The target is a polymerase nucleotidyl transferase domain-containing protein from unclassified Elusimicrobiota, possibly just one domain of it, and the binder is a nanobody.

Target sequence: MSKKEILKTKQIIQKLFLSKNLRLDNIVIYGSSIKKLQNPDSDIDIMVISKDLRNKDIFEKIQLTRGIHRELVRQIKKPIDILYYSDKEWNNNSSLIVNIAKNEGFSLLK

Starting nanobody: EVQLVESGGGLVQTGDSLRLSCAASGSTDDINTMAWFRQAPGKQRELVARVNIYGFTEYADFAKVRFTISRDTAKQTVYLQMSSLRPEDTAVYYCAVRRLGRRYWGQGTQVTVSS

The two are predicted to dock like this:
């Protein structure tokens, strides 16, 4: 990912979380997109962390986050693989994908 | 690892419908996105459609009206319903998934649309 893409990703998510009155605790970029700066077939892997997603099922997460994925794809013009997790899910040490994001990821907020 | 098995391809006539299926097996926990790509002879592989675990879909422009992607998370299976098929849709169709930030490919299934 380029520096411009990183800033744009951060700004889009921050703006949309604010407009939805959702707290935004972290945005983590991970996966092959940050290990190899250019891969034409590489998706951008994003994990978004919010206390307001505690105890939300997949349907509730869809409702709360509606429009974010579409706006990211529209502006970044790359495939986006996004996951929405609560802070409790982020703190779960048995999750393989969370451990990958923690160990190899790049935080956009911290 | 993840193994992907496509089925449902074949030879059909212009205007026909086909439903492609792709079942994922092996280490299928943490699959986020399932997708269909296609590659026609002499052309680059191109996205047809993708769907994530939240049900959000993306379609290539040529697929938006005539094709529908869906997934059954319990079966770890992704489908592509293709309608009003045209000779231009002739290609090898590949199933793809992303798991833990990596992409896995099936072997592909041939779709041939005759005039």
């Amino acid at each position: 990912m380029s520096k411009k893409e990183i800033l744009k990703t951060k700004q889009i998510i921050q703006k949309l979380f604010l407009s939805k009155n959702l707290r935004l605790d972290n945005i983590v970029i991970y996966g092959s997109s940050i290990k190899k700066l250019q891969n034409p077939d590489s998706d951008i892997d994003i994990m978004v962390i919010s206390k307001d997603l505690r105890n939300k099922d997949i349907f509730e997460k869809i409702q709360l986050t509606r429009g974010i994925h579409r706006e990211l794809v529209r502006q970044i013009k790359k495939p986006i693989d996004i996951l929405y997790y609560s802070d409790k899910e982020w703190n779960n040490n048995s999750s393989l994908i969370v451990n990958i994001a923690k160990n190899e990821g790049f935080s956009l907020l911290k | 690892e993840v193994q992907l098995v496509e089925s449902g391809g074949g030879l059909v006539q212009t205007g026909d419908s086909l439903r492609l299926s792709c079942a994922a097996s092996g280490s299928t926990d943490d699959i986020n996105t399932m997708a269909w790509f296609r590659q026609a002879p002499g052309k680059q592989r191109e996205l047809v459609a993708r769907v994530n675990i939240y049900g959000f879909t993306e379609y290539a422009d040529f697929a938006k009206v005539r094709f529908t992607i869906s997934r059954d998370t319990a079966k770890q299976t992704v489908y592509l319903q293709m309608s009003s098929l045209r000779p231009e849709d002739t290609a090898v169709y590949y199933c793809a998934v992303r798991r833990l930030g990596r992409r896995y490919w099936g072997q592909g299934t041939q779709v041939t649309v005759s005039s």

All structures and binding effects here are predictions from modelled interfaces, not measurements. Numbering runs sequentially along each chain, without an antibody scheme.

The nanobody sits across a target strand and its neighbouring helices and loops. In CDR1, Thr33 hydrogen-bonds to target Asp81. In CDR2, Arg50 pairs with target Asp43 and Asp81, while Ile53, Tyr54 and Phe56 lie against the strand and helices. In CDR3, Arg98 and Arg103 meet target aspartates, and Leu100 rests against target Leu96, Ile97 and Ile100.

Each candidate is compared with the parent sequence, the best design so far. Replacements are always in the nanobody.

## Candidate 1: positions 30 and 50

What do Asp30→Ile in CDR1 and Arg50→Phe in CDR2 do together? They are predicted to weaken binding greatly, and no reliable pose emerges. Asp30 only grazes target Leu96 and Ile97, but Arg50 forms salt bridges with target Asp43 and Asp81 and hydrogen-bonds to the Ile80 backbone. Phenylalanine can do neither, though either replacement could be responsible.

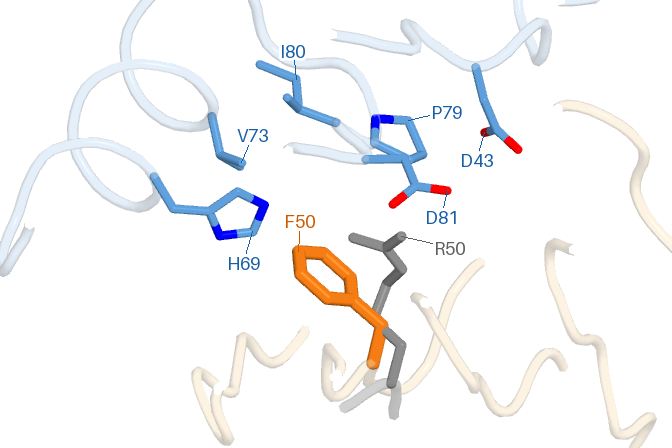
Arg50→Phe near target Asp43, Pro79, Ile80 and Asp81, with the old side chain gray, the new one orange and target residues blue. These views use one predicted model apiece and draw its polar contacts as dashes; the text counts only contacts that most of the models share.

## Candidate 2: position 53

How does Ile53→Trp in CDR2 fare? It is predicted to be severely damaging. Isoleucine lies against Leu83 on the target strand, whereas the tryptophan variant cannot be placed with confidence. Both are hydrophobic, so the larger ring may simply not fit.

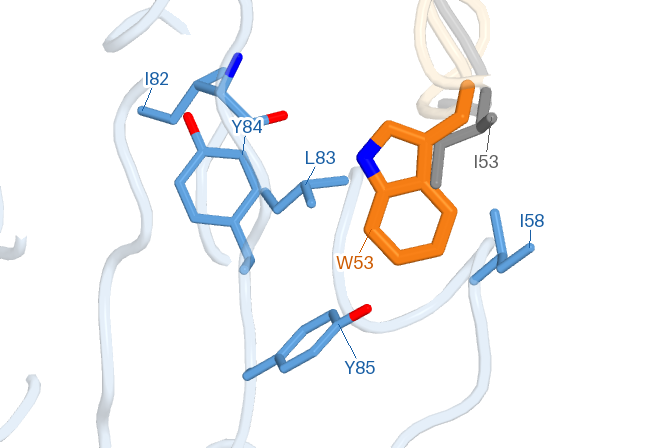
Ile53→Trp, laid onto the earlier design's pose, near target Ile58, Leu83 and Tyr84.

## Candidate 3: position 54

What follows from Tyr54→Ile in CDR2? Predicted binding weakens sharply, with no dependable pose. Tyrosine nestles among target Ile58, Ile62, Leu83 and Tyr84 and hydrogen-bonds to the Tyr84 backbone. Isoleucine keeps the hydrophobic character but gives up the ring and hydroxyl, either of which might matter.

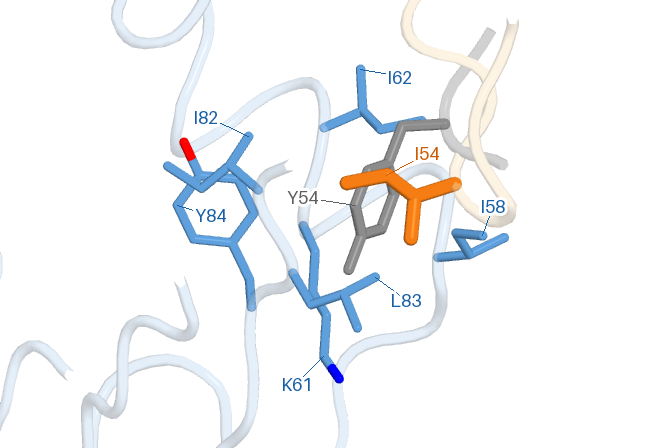
Tyr54→Ile near target Ile58, Ile62, Leu83 and Tyr84.

## Candidate 4: positions 30 and 54

What about Asp30→Leu with Tyr54→Leu? The pair is predicted to be highly damaging, leaving the pose unresolved. Like isoleucine, leucine at 54 cannot hydrogen-bond to the target Tyr84 backbone. That could suffice, but the CDR1 replacement may also contribute.

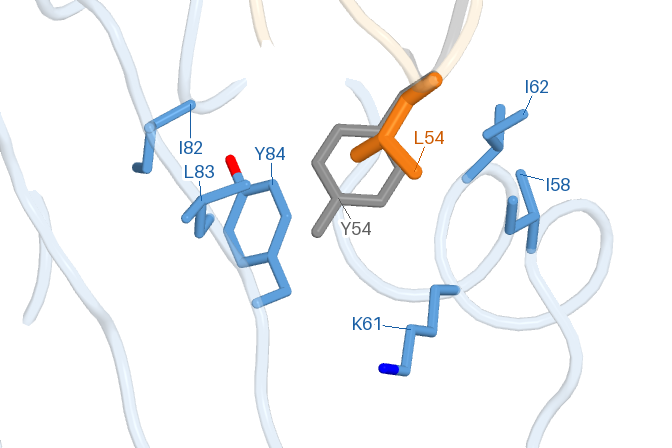
Tyr54→Leu, laid onto the earlier design's pose, near target Ile58, Ile62, Leu83 and Tyr84.

## Candidate 5: positions 29 and 33

How do Asp29→Ser and Thr33→Ser in CDR1 perform? They are predicted to strengthen binding, and both enter the parent sequence. Position 29 has no steady target contact before or after. Ser33 keeps threonine's hydrogen bond to target Asp81, and Arg98 gains one to target Ser32. Shedding a methyl group or a negative charge may help near this acidic patch, but the effects cannot be separated.

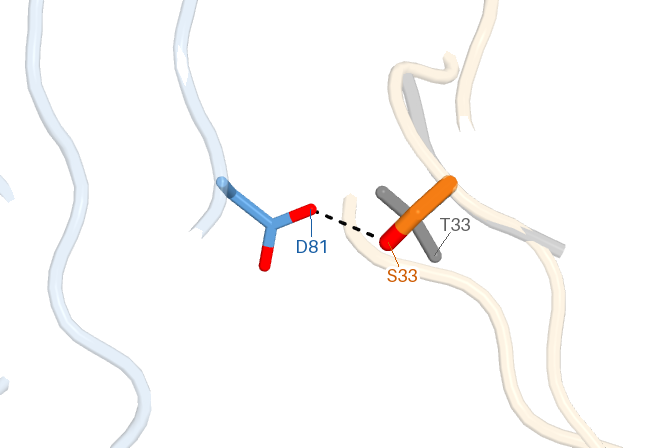
Thr33→Ser beside target Asp81.

## Candidate 6: positions 50 and 98

What happens with Arg50→Thr and, in CDR3, Arg98→Lys? Binding is predicted to weaken. Threonine loses arginine's hold on target Asp43, Pro79, Ile80 and Asp81. Lys98 keeps the salt bridges to target Asp43 and Asp45 and adds one to Asp81, but drops the hydrogen bond to Ser32. Contacts elsewhere in CDR2 also shift. The loss at 50 is a plausible, unproven cause.

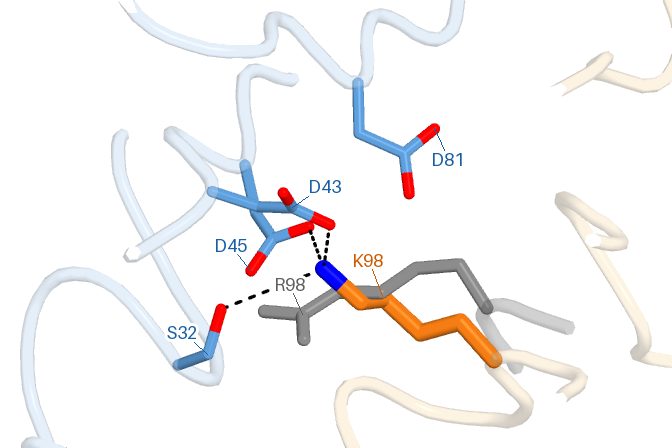
Arg98→Lys near target Ser32, Asp43, Asp45 and Asp81.

## Candidate 7: positions 32 and 58

What is the effect of Asn32→Tyr in CDR1 with Glu58→Ala in CDR2? The prediction is heavy damage, without a trustworthy pose. In the parent sequence, Asn32 touches target Leu83 and Glu58 touches target Val73. Tyrosine might crowd the strand, or alanine might be too short to reach the helix.

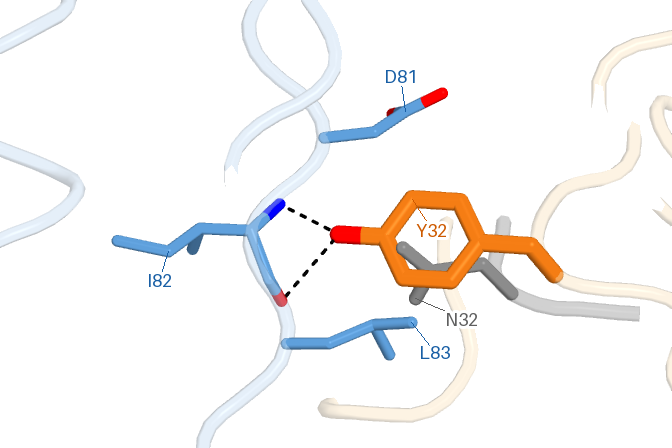
Asn32→Tyr near target Asp81, Ile82 and Leu83.

## Candidate 8: positions 54 and 58

How does Tyr54→Ile fare alongside Glu58→Lys? Predicted binding is far weaker, and the pose is uncertain. Lysine reverses a charge beside target Val73. Since Ile54 was already damaging alone, this says little about position 58.

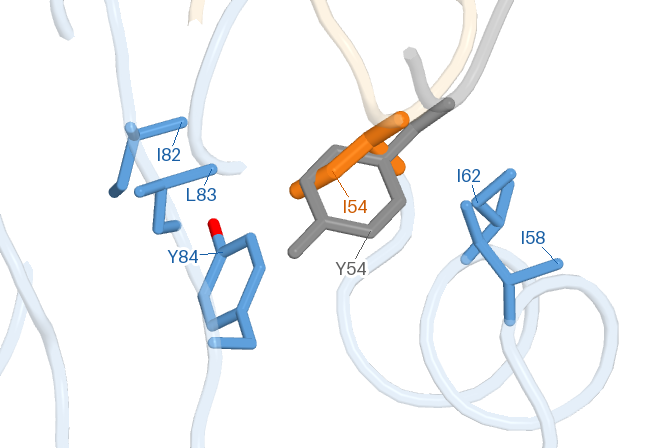
Tyr54→Ile among target Ile58, Ile62, Leu83 and Tyr84.

## Candidate 9: position 98

What does Arg98→Glu do? It is predicted to be very damaging, and no convincing complex forms. Arginine bridges to target Asp43 and Asp45 and lies against Asp81. Glutamate brings a negative charge to that cluster, probably turning attraction into repulsion.

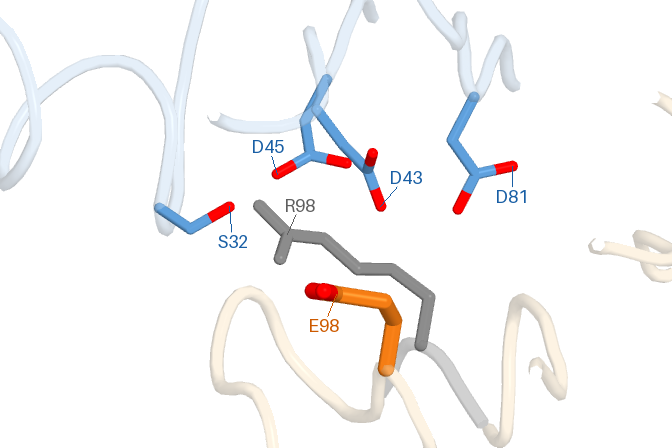
Arg98→Glu near target Ser32, Asp43, Asp45 and Asp81.

## Candidate 10: positions 50 and 54

What comes of Arg50→Tyr with Tyr54→His? Together they are predicted to weaken binding drastically, with no reliable placement. Tyr50 cannot form salt bridges with target Asp43 and Asp81. His54 is shorter and more polar than the tyrosine lying against target Ile58 and Ile62. Either mismatch could explain the result.

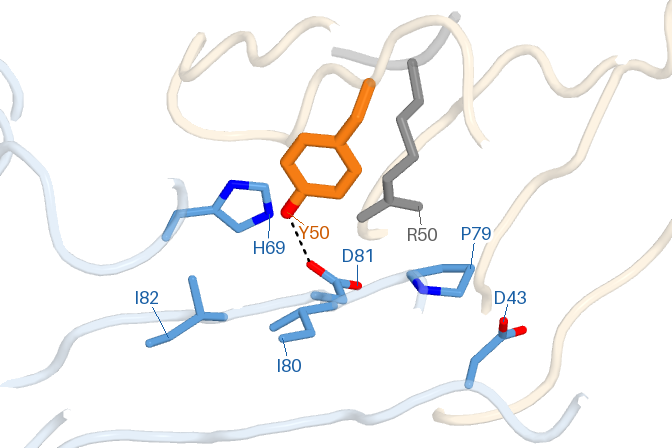
Arg50→Tyr near target Asp43, Pro79, Ile80 and Asp81.

## Candidate 11: position 99

How does Arg99→Gly in CDR3 perform? The replacement is predicted to be damaging. Arginine merely brushes target Leu96, glycine makes no steady contact, and nanobody Asn32 loses touch with target Leu83. These small changes explain little, but glycine may loosen the loop.

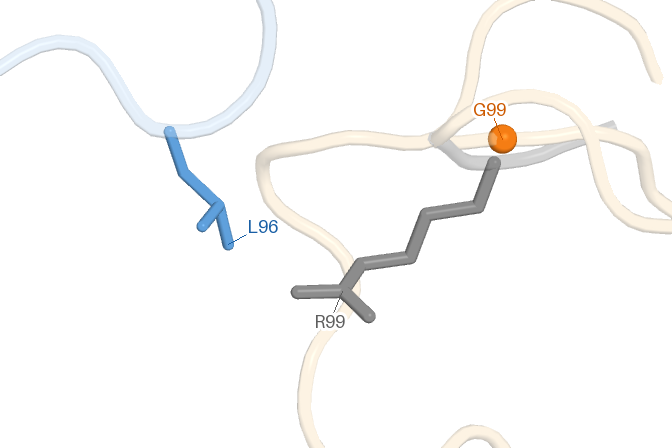
Arg99→Gly beside target Leu96.

## Candidate 12: position 52

What does Asn52→Asp in CDR2 bring? It is predicted to be advantageous and joins the parent sequence. Asparagine only skims target His69 and Ile82, whereas aspartate hydrogen-bonds to His69, probably because its carboxylate is a stronger acceptor.

CDR1 adjusts too. Asn32 leaves target Leu83 to rest against Asp81 and hydrogen-bond to the Ile82 backbone, while the Ser33 backbone bonds to target Asp81.

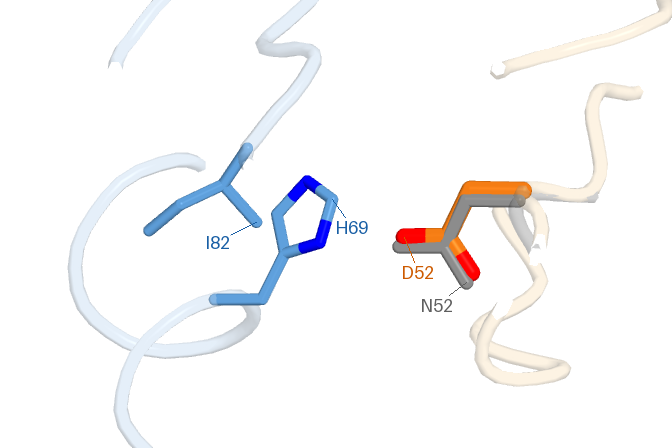
Asn52→Asp near target His69 and Ile82.

## Candidate 13: positions 56 and 101

How do Phe56→Met in CDR2 and Gly101→Asn in CDR3 fare? Binding is predicted to weaken considerably. Methionine keeps phenylalanine's contact with target His69 but not Arg70. Glycine's backbone hydrogen bonds to target Ser32 give way to glancing contacts, perhaps because a side chain prevents close approach. The recently gained CDR1 contacts vanish, although Arg98 adds a salt bridge to target Asp81. Neither replacement can be singled out.

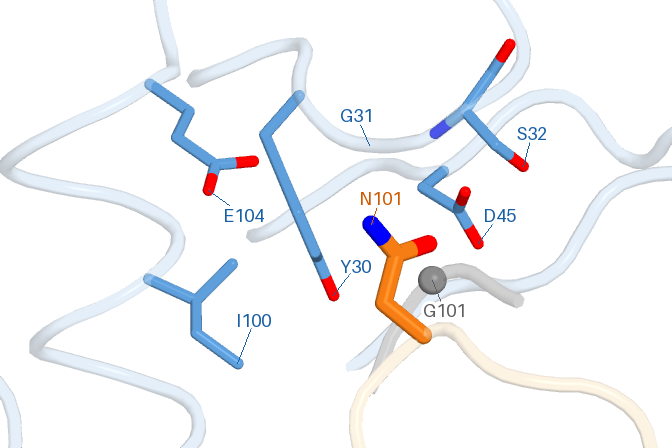
Gly101→Asn near target Gly31, Ser32, Asp45 and Ile100.

## Candidate 14: position 30

What does Asp30→Ile do alone? It is predicted to be strongly damaging. Isoleucine settles against target Ile97, which aspartate only grazed, and some other contacts appear. However, nanobody Asn32 loses its hydrogen bond to the target Ile82 backbone, and the Ser33 backbone loses its bond to target Asp81. The hydrophobic contact may come at the cost of CDR1's alignment with the strand.

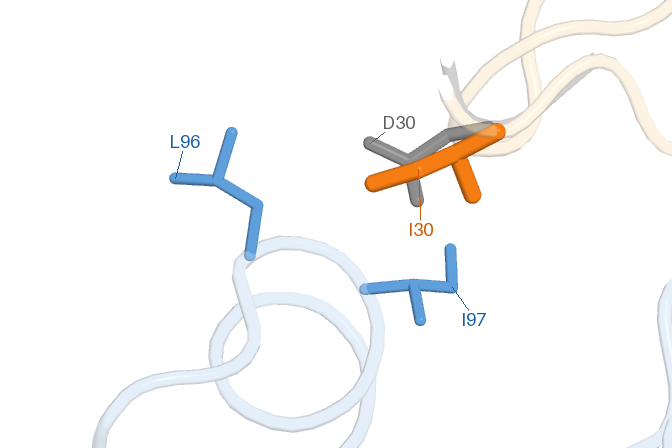
Asp30→Ile near target Leu96 and Ile97.

## Candidate 15: positions 52 and 54

What results from Asp52→Phe with Tyr54→Phe? Predicted binding weakens steeply, and the nanobody finds no clear position. Phenylalanine can reproduce neither Asp52's hydrogen bond to target His69 nor Tyr54's to the target Tyr84 backbone, so both losses are suspects.

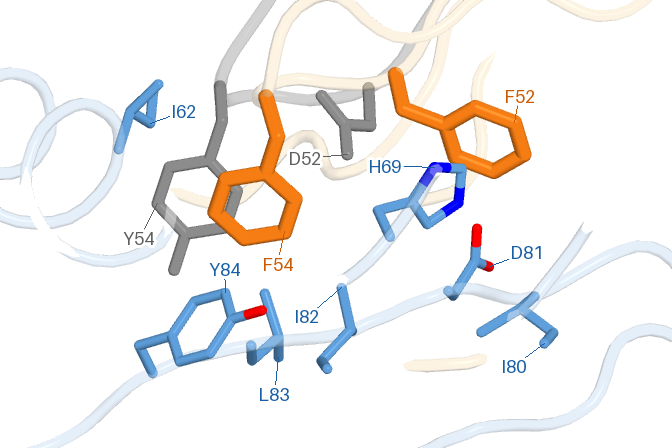
Tyr54→Phe and Asp52→Phe near target Ile62, His69, Ile82 and Tyr84.

## Candidate 16: positions 54 and 56

What if Tyr54→Phe is paired with Phe56→Tyr? The swap is predicted to be deeply damaging, with no credible pose. It removes a hydroxyl near the target Tyr84 backbone and adds one to the ring facing target His69 and Arg70. The new hydroxyl apparently cannot compensate, though its own effect is unknown.

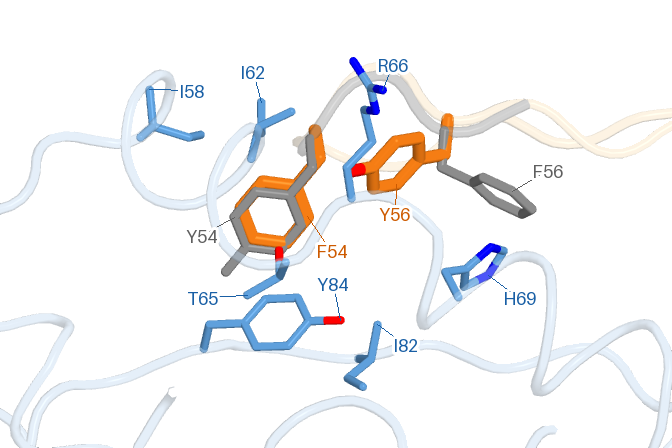
Tyr54→Phe and Phe56→Tyr near target Ile58, Ile62, His69 and Tyr84.

## Candidate 17: position 54

How does Tyr54→Phe fare by itself? It is predicted to weaken binding greatly, again without a dependable pose. Only the hydroxyl is missing, which suggests that the hydrogen bond to the target Tyr84 backbone is crucial and hydrophobic contact alone is insufficient.

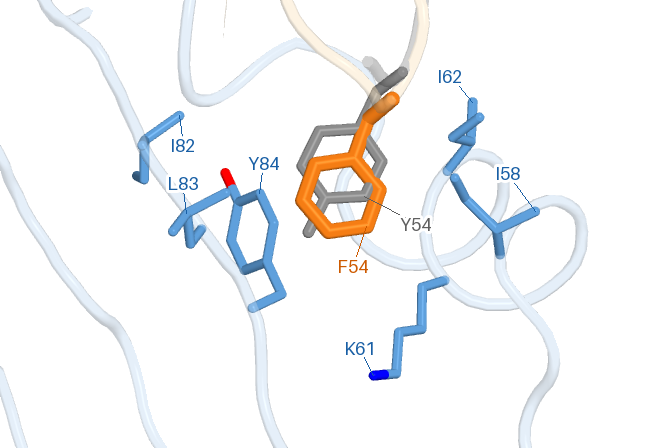
Tyr54→Phe near target Ile58, Ile62, Leu83 and Tyr84.

## Candidate 18: positions 54 and 98

What do Tyr54→Met and Arg98→Lys do together? Severe damage is predicted, and the pose stays undefined. Lysine retains the charge that suits target Asp43 and Asp45, while methionine lacks tyrosine's ring and hydroxyl. Position 54 is the likelier cause, though neither replacement is isolated.

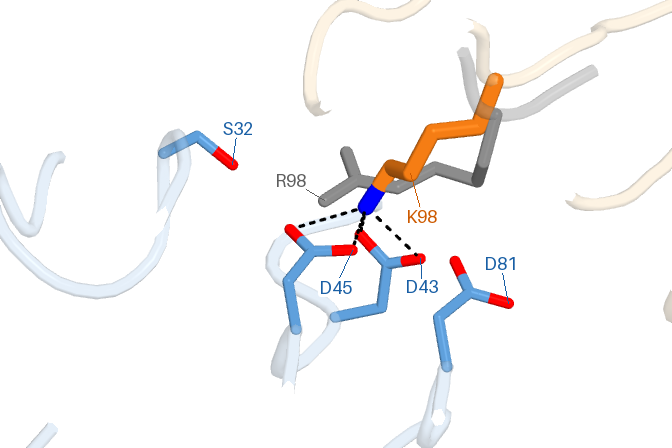
Arg98→Lys near target Ser32, Asp43, Asp45 and Asp81.

## The resulting design

The best design is candidate 12, carrying Asp29→Ser, Thr33→Ser and Asn52→Asp. It is predicted to bind far better than the start, with moderate confidence in the modelled interface.

Final nanobody: EVQLVESGGGLVQTGDSLRLSCAASGSTSDINSMAWFRQAPGKQRELVARVDIYGFTEYADFAKVRFTISRDTAKQTVYLQMSSLRPEDTAVYYCAVRRLGRRYWGQGTQVTVSS

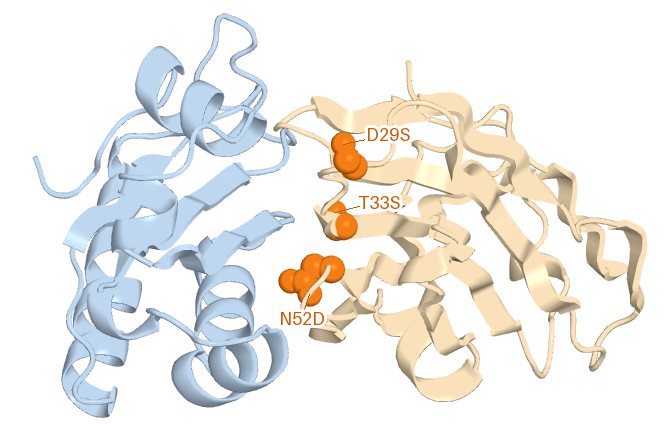
The whole final complex, with the target pale blue, the nanobody pale orange and side chains that differ from the start as orange spheres.

## What this target wants

The predictions favor tyrosine at nanobody position 54, with its ring among target Ile58, Ile62 and Leu83 and a hydrogen bond to the Tyr84 backbone. They favor positive side chains facing target Asp43, Asp45 and Asp81, supplied by Arg50, Arg98 and Arg103, and aspartate at 52 facing target His69.

Small polar Asn32 and Ser33 bond to the target strand, Gly101 approaches target Ser32, and Phe56 and Leu100 cover helical surfaces. These roles rest mainly on modelled contacts or paired replacements, and Leu100 and Arg103 are never varied.

The predictions argue against replacing Tyr54, even with phenylalanine, and against glutamate at 98, tryptophan at 53, isoleucine at 30 and glycine at 99. Overall, they favor well-placed hydrogen bonds and matching charges over added hydrophobic bulk.